Scientist: The target is the SF3 helicase domain of replication protein E1 from human papillomavirus type 61. Its sequence is: VEFVPFISALKLFLKGVPKKSCMVFYGPSDTGKSLFCMSLLNFLGGAVISYVNSSSHFWLSPLADTKVGLLDDATYQCWQYIDTYLRTVLDGNAISIDRKHRNLTQLKCPPLMITTNINPLEDPTFKYLHSRIVVFQFLHKCPLNSNGDPV

The starting design is a 78-residue minibinder: MQYPLEAGPPEEARRLYRRFRRAVRRLLPREPDERERRRYRRAFREAERLRRRAAGGNKIAVMAAIAMYVAYEVLLSQ

The two are predicted to dock like this:
Amino acid sequence: VEFVPFISALKLFLKGVPKKSCMVFYGPSDTGKSLFCMSLLNFLGGAVISYVNSSSHFWLSPLADTKVGLLDDATYQCWQYIDTYLRTVLDGNAISIDRKHRNLTQLKCPPLMITTNINPLEDPTFKYLHSRIVVFQFLHKCPLNSNGDPV
Amino acid sequence: MQYPLEAGPPEEARRLYRRFRRAVRRLLPREPDERERRRYRRAFREAERLRRRAAGGNKIAVMAAIAMYVAYEVLLSQ
Repeated sequence: VEFVPFISALKLFLKGVPKKSCMVFYGPSDTGKSLFCMSLLNFLGGAVISYVNSSSHFWLSPLADTKVGLLDDATYQCWQYIDTYLRTVLDGNAISIDRKHRNLTQLKCPPLMITTNINPLEDPTFKYLHSRIVVFQFLHKCPLNSNGDPV
Repeated sequence: MQYPLEAGPPEEARRLYRRFRRAVRRLLPREPDERERRRYRRAFREAERLRRRAAGGNKIAVMAAIAMYVAYEVLLSQ
């Protein structure tokens, strides 16, 4: 792993620098990407969201109440949604969201981690996202003990 | 921009942890004082727990420890 690029990206992420506040953790499901992201999220006291295919942004609402977010297991449809509706969010701008069972609210997205098995840097469809994300690859199985902890 | 992260043998993870420790000293030039430790006691205990696991050789645990110490520096600078 490249320590200096990772540390540098993480500092910008934590400071909420526009276009630098989205870290993507790419790899197969048993490589430790979710373990890493959940450990950091719990340390920071953040919120997890999961994509819902919906005509509204209500699935983003937990991000309005937190300082760090995790979008767990972004699918290809989720990446299309991000590319279509959330580019300005990744630039640091607020958007209006429906809260489930609530009125509209403004969301300025906190620093966001995304776990995924889809690398958007490998797909020209997502070219406008390439400057707004940094991707870290998890390529190999992470051994775990019977408690689910890294060995 | 993309960077491979890998789990590997325990000896590699220990070397990575030692490199991290040296890099952290340049980025976190001091240990937190007693007042700062009291303010962030839970966060500090979690970082120390993961640091001990990282010294045991798992690269994911090493990366988590790195992230927590960088987050710790950001919190201390407020």

What is the site like?

Colleague: It includes the target's N-terminal helix, from F3 to K15, a helical stretch from L35 to L44, a strand from V134 to F138, and nearby loops. The structures and binding effects here may be plausible, but all are computed rather than measured. The starting design has no reliably predicted position on the target.

Scientist: Rate G8P/A64L, in a binder loop and helix 3, where there are no dependable contacts to go on: helps, hurts, or neutral?

Colleague: Helps greatly, by prediction, and this mutant becomes the best design so far. P8 rests on target F3, while L64 fits against target F36, S39 and L40. Proline may stiffen the loop and leucine may fill a mostly nonpolar hollow, but neither can be credited alone.

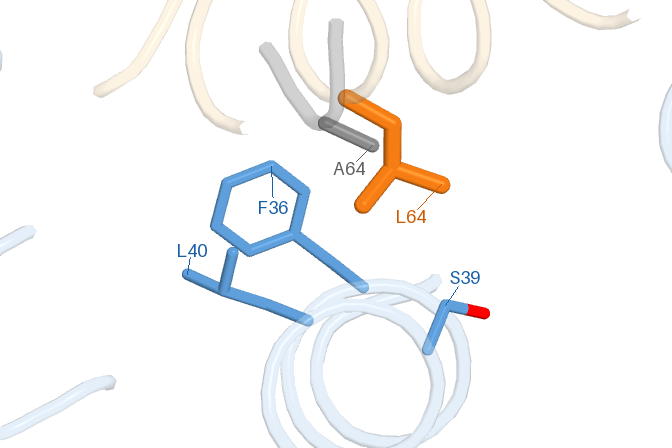
A64L beside target F36, S39 and L40, with the old side chain gray, the new one orange and target residues blue. Throughout, dashed lines are the polar contacts of just the one model drawn; the discussion ignores those that don't recur across predictions.

Scientist: E12 in binder helix 1 only grazes target V1 and V4. Is E12L a good idea or a bad idea for binding?

Colleague: Bad idea here; predicted binding drops sharply. The mutant has no reliable placement, so there are no contacts to explain why.

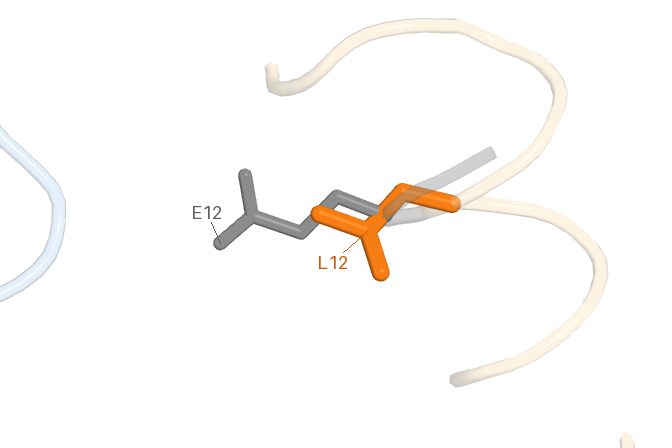
E12L, with the earlier binder overlaid on the new pose and no target residue near enough to draw.

Scientist: Y3 in the binder's strand lies against target P5, V134 and F136, with backbone hydrogen bonds to target V135 and Q137. Evaluate Y3W: better binder, worse binder, or equivalent?

Colleague: A far worse binder in the prediction, with no convincing docked position. The larger indole may not fit where the two strands pair.

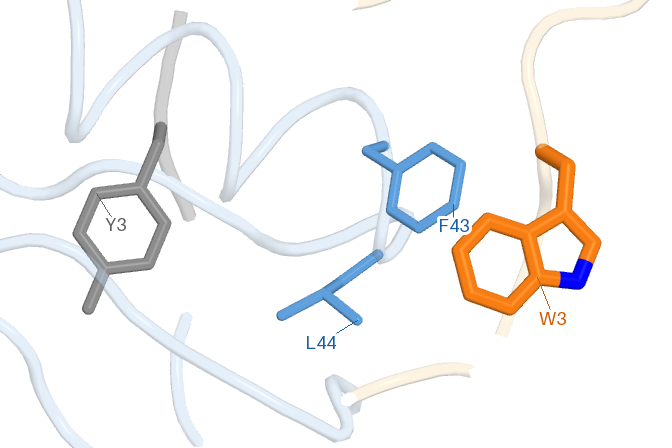
Y3W with target F43 and L44, the earlier binder overlaid on the new pose.

Scientist: I60 in binder helix 3 touches target F36 and F138. Does I60Y help, hurt, or make no difference?

Colleague: It hurts predicted binding badly. Tyrosine hydrogen-bonds to the backbone of target G32 and F36 and touches target L35, F36, C142 and P150. However, binder L16, F20 and N58 lose their contacts with target I7, K11 and P150, respectively. Making room for the ring probably disturbs the fit elsewhere.

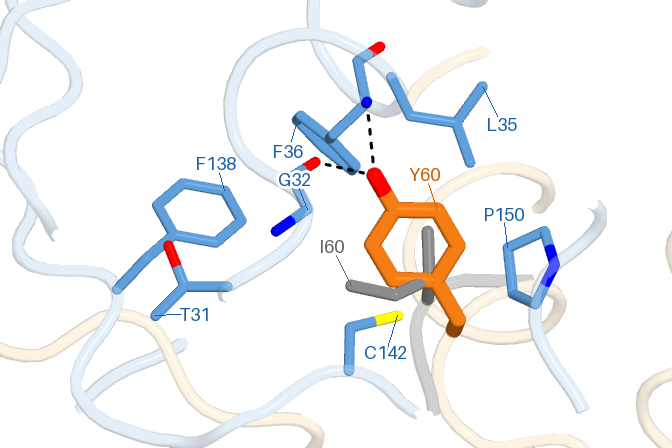
I60Y among target G32, L35, F36, F138, C142 and P150.

Scientist: F20 in binder helix 1 leans on target I7 and K11. F20Y: good idea or bad idea?

Colleague: Good idea; predicted affinity rises, and F20Y joins the best design so far. The ring keeps both contacts and adds a hydrogen bond to target K11. The hydroxyl likely supplies a polar partner for the lysine without sacrificing packing.

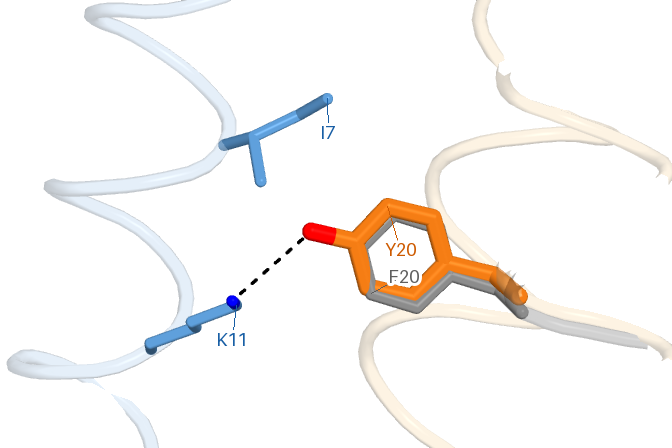
F20Y beside target I7 and K11.

Scientist: Q2 in the binder's strand hydrogen-bonds to target N119 and Q137 and touches target L121 and V135. M68 in helix 3 meets target F43. Evaluate Q2D/M68Y: better, worse, or equivalent?

Colleague: A worse binder, as modelled. D2 keeps those partners but brings a negative charge near target E122. Y68 touches target L40 and F43 and bonds to the backbone of target S39, while binder L64 loses target L40 and binder Y72 loses target F43. Repulsion, crowding or both could be responsible.

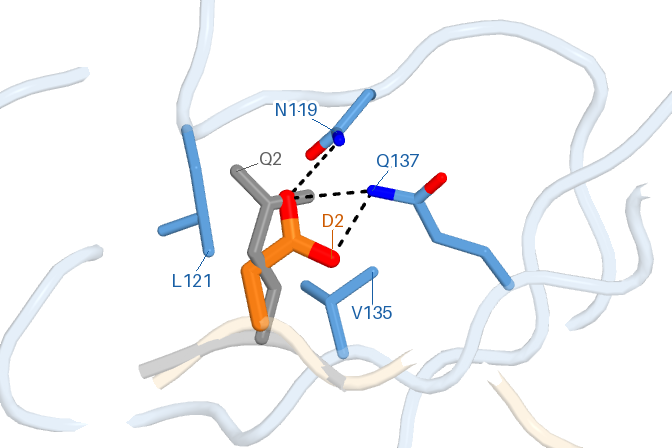
Q2D with target N119, L121, V135 and Q137.

Scientist: In the best design so far, which now carries Y20, binder E12 rests against target V1. Rate E12L in this setting: helps, hurts, or neutral?

Colleague: Neutral, by prediction, so E12 stays. Leucine touches target V1 just as glutamate does. The same mutation is very costly before F20Y, which suggests that its effect depends on the rest of the binder, though the contacts don't show how.

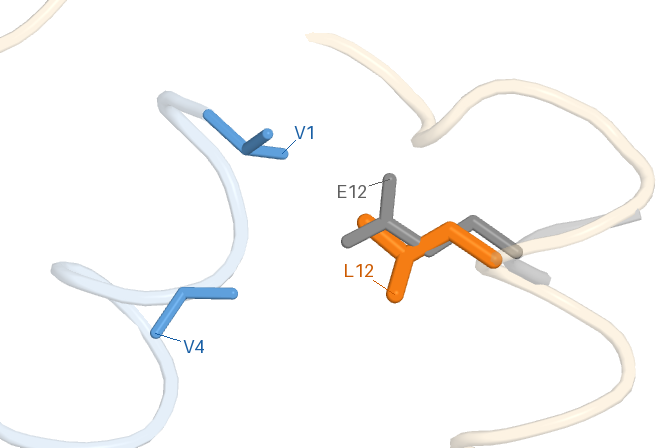
E12L near target V1 and V4.

Scientist: Binder M1 makes a backbone hydrogen bond with target V135, and A71 in helix 3 just brushes target L14, F43 and L44. Is M1V/A71L a good or bad idea?

Colleague: Bad idea; computed binding falls steeply, and the mutant has no dependable pose. Leucine may overfill the space around A71, or branched valine may disturb the start of the chain. The two effects can't be separated.

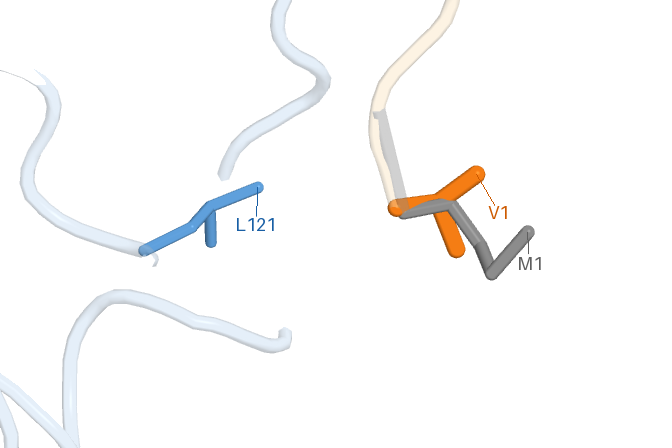
M1V near target L121.

Scientist: Back to binder Q2, which bridges target N119 and Q137. Evaluate Q2S: better, worse, or equivalent?

Colleague: A worse binder, the prediction says. Serine keeps the hydrogen bond to target Q137 but loses target N119, L121 and V135, probably because it is too small to reach them. A new bond from binder E6 to target H140 doesn't appear to compensate.

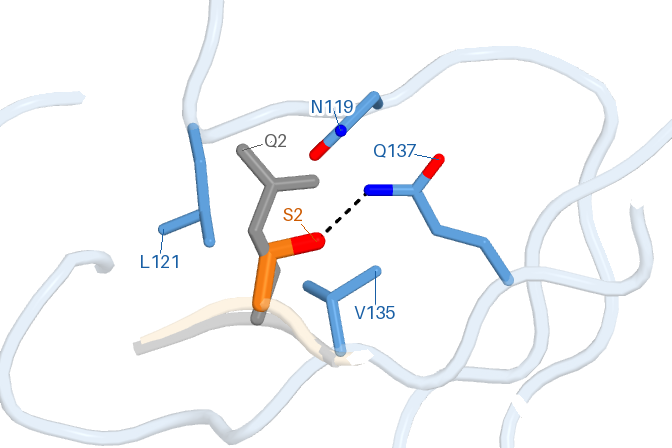
Q2S with target N119, L121, V135 and Q137.

Scientist: I66 in binder helix 3 sits against target F3. Rate I66W: helps, hurts, or neutral?

Colleague: Hurts severely in the prediction, leaving no trustworthy bound arrangement. Tryptophan is probably too bulky for the space beside target F3.

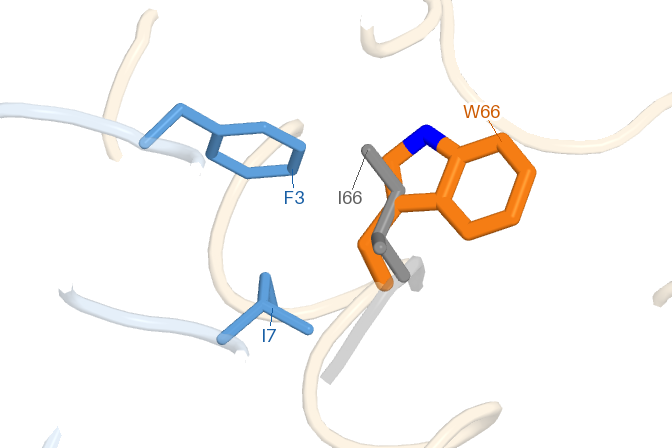
I66W beside target F3 and I7.

Scientist: What about M1Q alone, where the binder's backbone bonds to target V135: good idea or bad idea?

Colleague: Neither, really. Predicted binding holds steady, and M1 stays. Glutamine keeps the backbone bond, which needs no particular side chain. New contacts elsewhere, including binder L16 with target F3 and binder R39 with the backbone of target L44, bring no clear benefit.

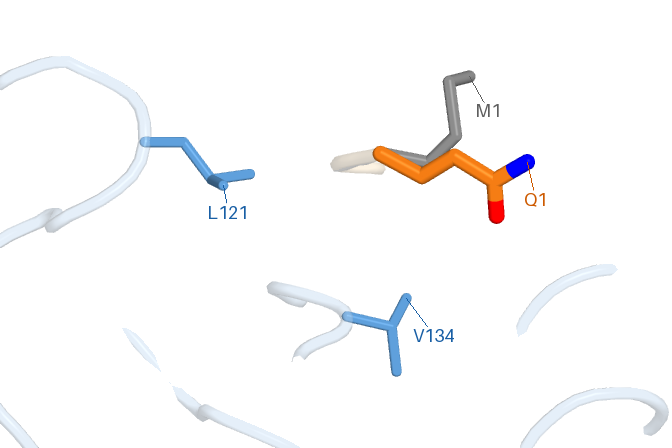
M1Q near target L121 and V134.

Scientist: V70 in binder helix 3 nestles among target I7, L10 and K11. Evaluate V70L: better, worse, or equivalent?

Colleague: A worse binder, as computed. Leucine touches the same residues, but binder L5 and P8 give up target F3 to binder E12 and R15, and Y20 switches its hydrogen bond from target K11 to target E2. The longer side chain seems to change how the target's N-terminal helix is seated.

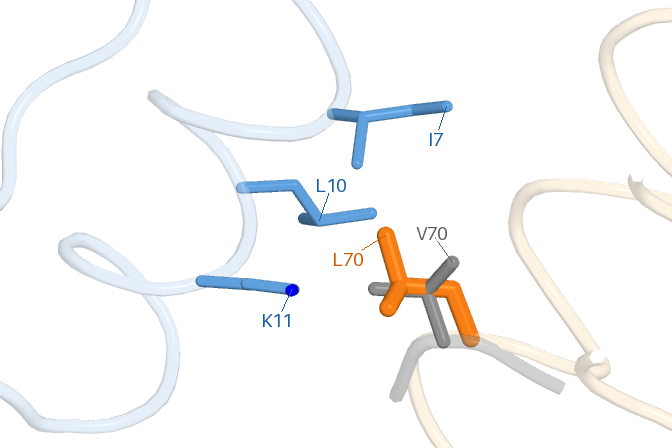
V70L against target I7, L10 and K11.

Scientist: Rate Q2T, again replacing the glutamine that reaches target N119, L121, V135 and Q137: helps, hurts, or neutral?

Colleague: Neutral for predicted binding, so Q2 stays. Threonine retains the bond to target N119 and the contact with target V135, although binder M1 loses its backbone bond and binder N58 leaves target P150. Its extra methyl group may preserve packing that serine cannot.

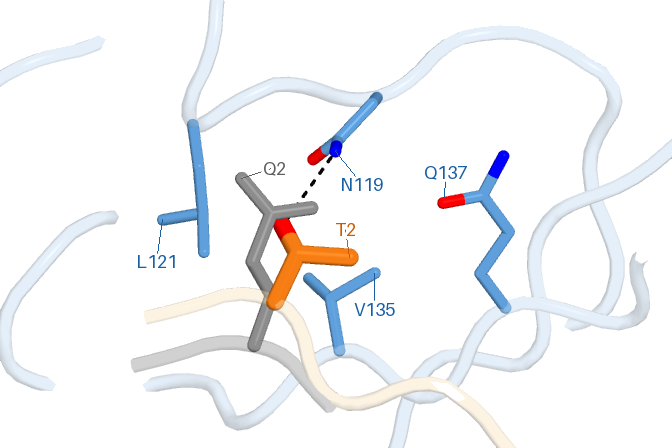
Q2T with target N119, L121, V135 and Q137.

Scientist: Binder I60 now contacts target F36 and C142. I60Q: good idea or bad idea?

Colleague: Bad idea; modelled binding drops. Glutamine bonds to the backbone of target G32 and touches target L35, F36 and P150. Some contacts form elsewhere, but binder N58 loses target P150 and binder Y72 loses target F43. Taken with I60Y, this suggests that a compact nonpolar side chain suits the spot better than a longer one offering hydrogen bonds.

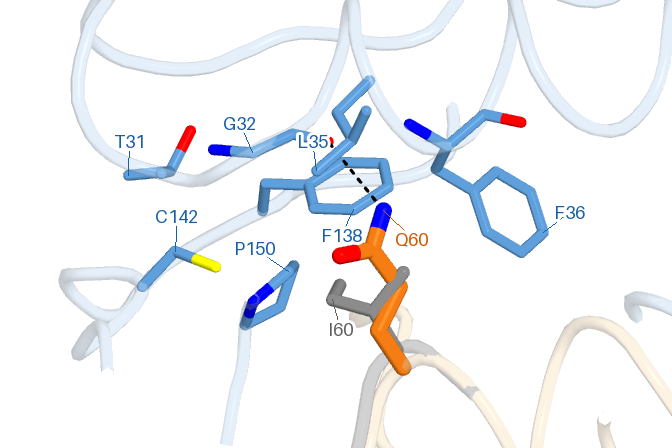
I60Q among target G32, L35, F36, F138, C142 and P150.

Scientist: Binder loop residue N58 touches target P150, and M63 in helix 3 touches target F3 and F36. Evaluate N58S/M63I: better, worse, or equivalent?

Colleague: Equivalent in the prediction, and neither is kept. S58 only skims target P150 and V151, while I63 keeps both aromatic partners and adds target F6. Binder L5 trades target F3 for target F36. Small gains and losses may cancel, or both changes may matter little.

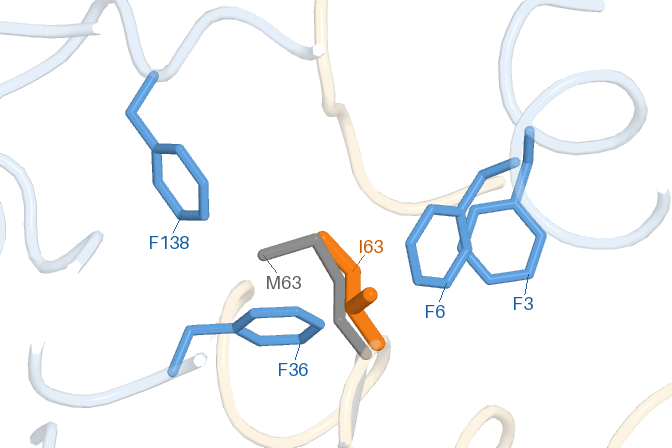
M63I among target F3, F6, F36 and F138.

Scientist: Y72 in binder helix 3 lies against target F43. Rate Y72L: helps, hurts, or neutral?

Colleague: Helps predicted binding, and Y72L enters the best design so far. Leucine still meets target F43, and binder E6 gains a hydrogen bond to target H140. That bond also appears in mutants that don't improve, so it is a weak explanation. A smaller, fully nonpolar side chain may simply sit more easily beside the target's ring.

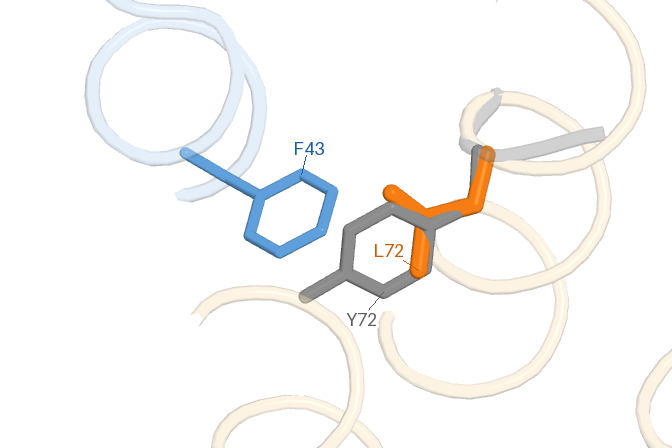
Y72L beside target F43.

Scientist: Binder N58 now touches target P150 and V151, and M68 touches target F43. Is N58G/M68F a good or bad idea?

Colleague: Neither; expected binding is about the same, and the pair is not carried forward. G58 hardly reaches its former partners, while F68 spreads across target S39, L40 and F43. Binder E6 also loses target H140, so wider packing may be offsetting losses elsewhere.

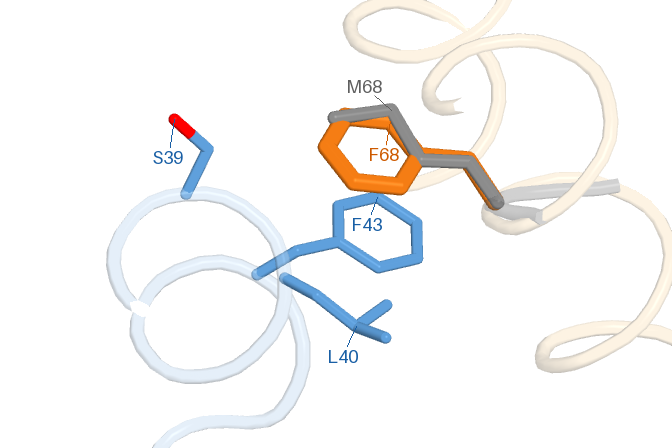
M68F with target S39, L40 and F43.

Scientist: Binder Y3 pairs with the target strand and covers target P5, V134 and F136, while P8 rests on target F3. Evaluate Y3N/P8M: better, worse, or equivalent?

Colleague: A far worse binder, by prediction. Neither new residue holds a lasting contact, and the binder shifts, bringing its P4 and L5 against target L35. Binder M1 and Q2 lose their bonds to target V135 and N119, respectively. Removing both the aromatic ring and the rigid proline probably unseats this segment, though their shares are unknown.

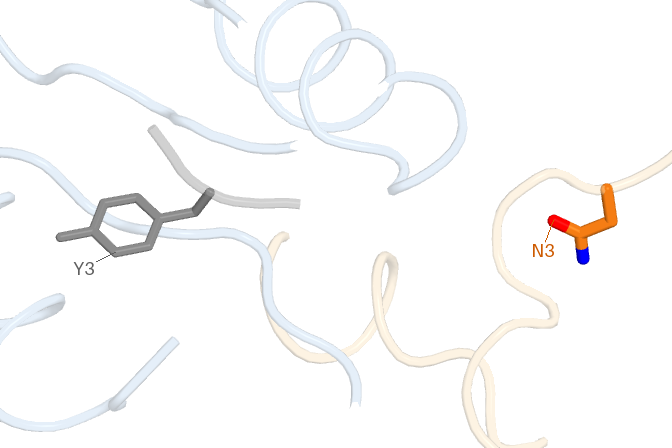
Y3N, with the earlier binder overlaid on the new pose and no target residue near enough to draw.

Scientist: A43 in binder helix 2 touches the target's F43. Rate A43Y: helps, hurts, or neutral?

Colleague: Hurts, as modelled, so alanine stays. Tyrosine still touches only target F43, while binder P4 gains target V1 and binder R53 forms a salt bridge with target D149. These contacts don't explain the drop, though crowding is possible.

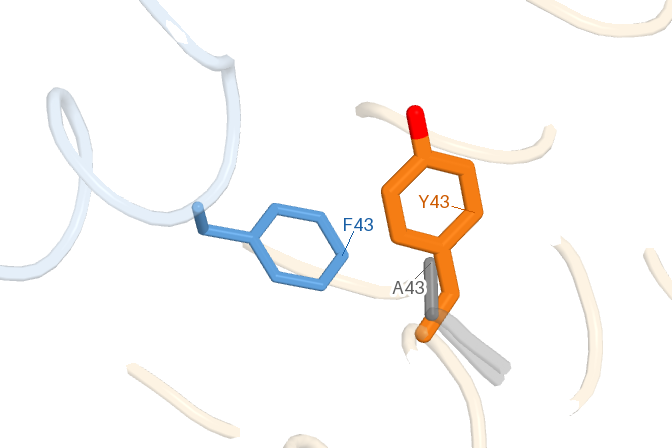
Binder A43Y beside target F43.

Scientist: Which design comes out best overall?

Colleague: The one carrying G8P/F20Y/A64L/Y72L. It has a confidently modelled interface and is predicted to bind far better than the start. Its sequence is: MQYPLEAPPPEEARRLYRRYRRAVRRLLPREPDERERRRYRRAFREAERLRRRAAGGNKIAVMLAIAMYVALEVLLSQ

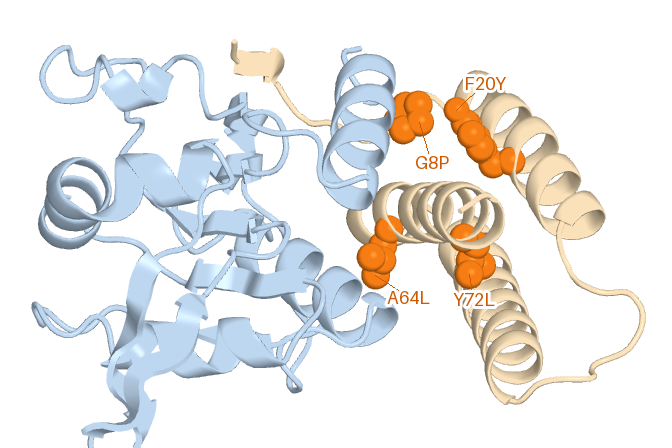
The whole final complex, with the target pale blue, the binder pale orange and side chains that differ from the start as orange spheres.

Scientist: So what does this target want from a binder?

Colleague: The predictions favor a short strand whose backbone pairs with target V135 and Q137. On the binder, that goes with tyrosine at position 3 and glutamine or threonine at position 2 to reach target N119. Just beyond, binder L5 sits in a cluster of target phenylalanines, and P8, favored together with L64, covers target F3.

Along binder helix 3, they favor nonpolar side chains of moderate size: I60, M63 and L64 around target F36, I66 on target F3, V70 against the target's N-terminal helix, and M68 and L72 on target F43. In helix 1, they favor Y20, which both lies against target K11 and hydrogen-bonds to it.

They argue against extra bulk at binder positions 3, 43, 66 and 70, serine at position 2, and longer, more polar side chains at position 60. A new contact or hydrogen bond tends to bring little predicted benefit when it costs packing elsewhere in the interface.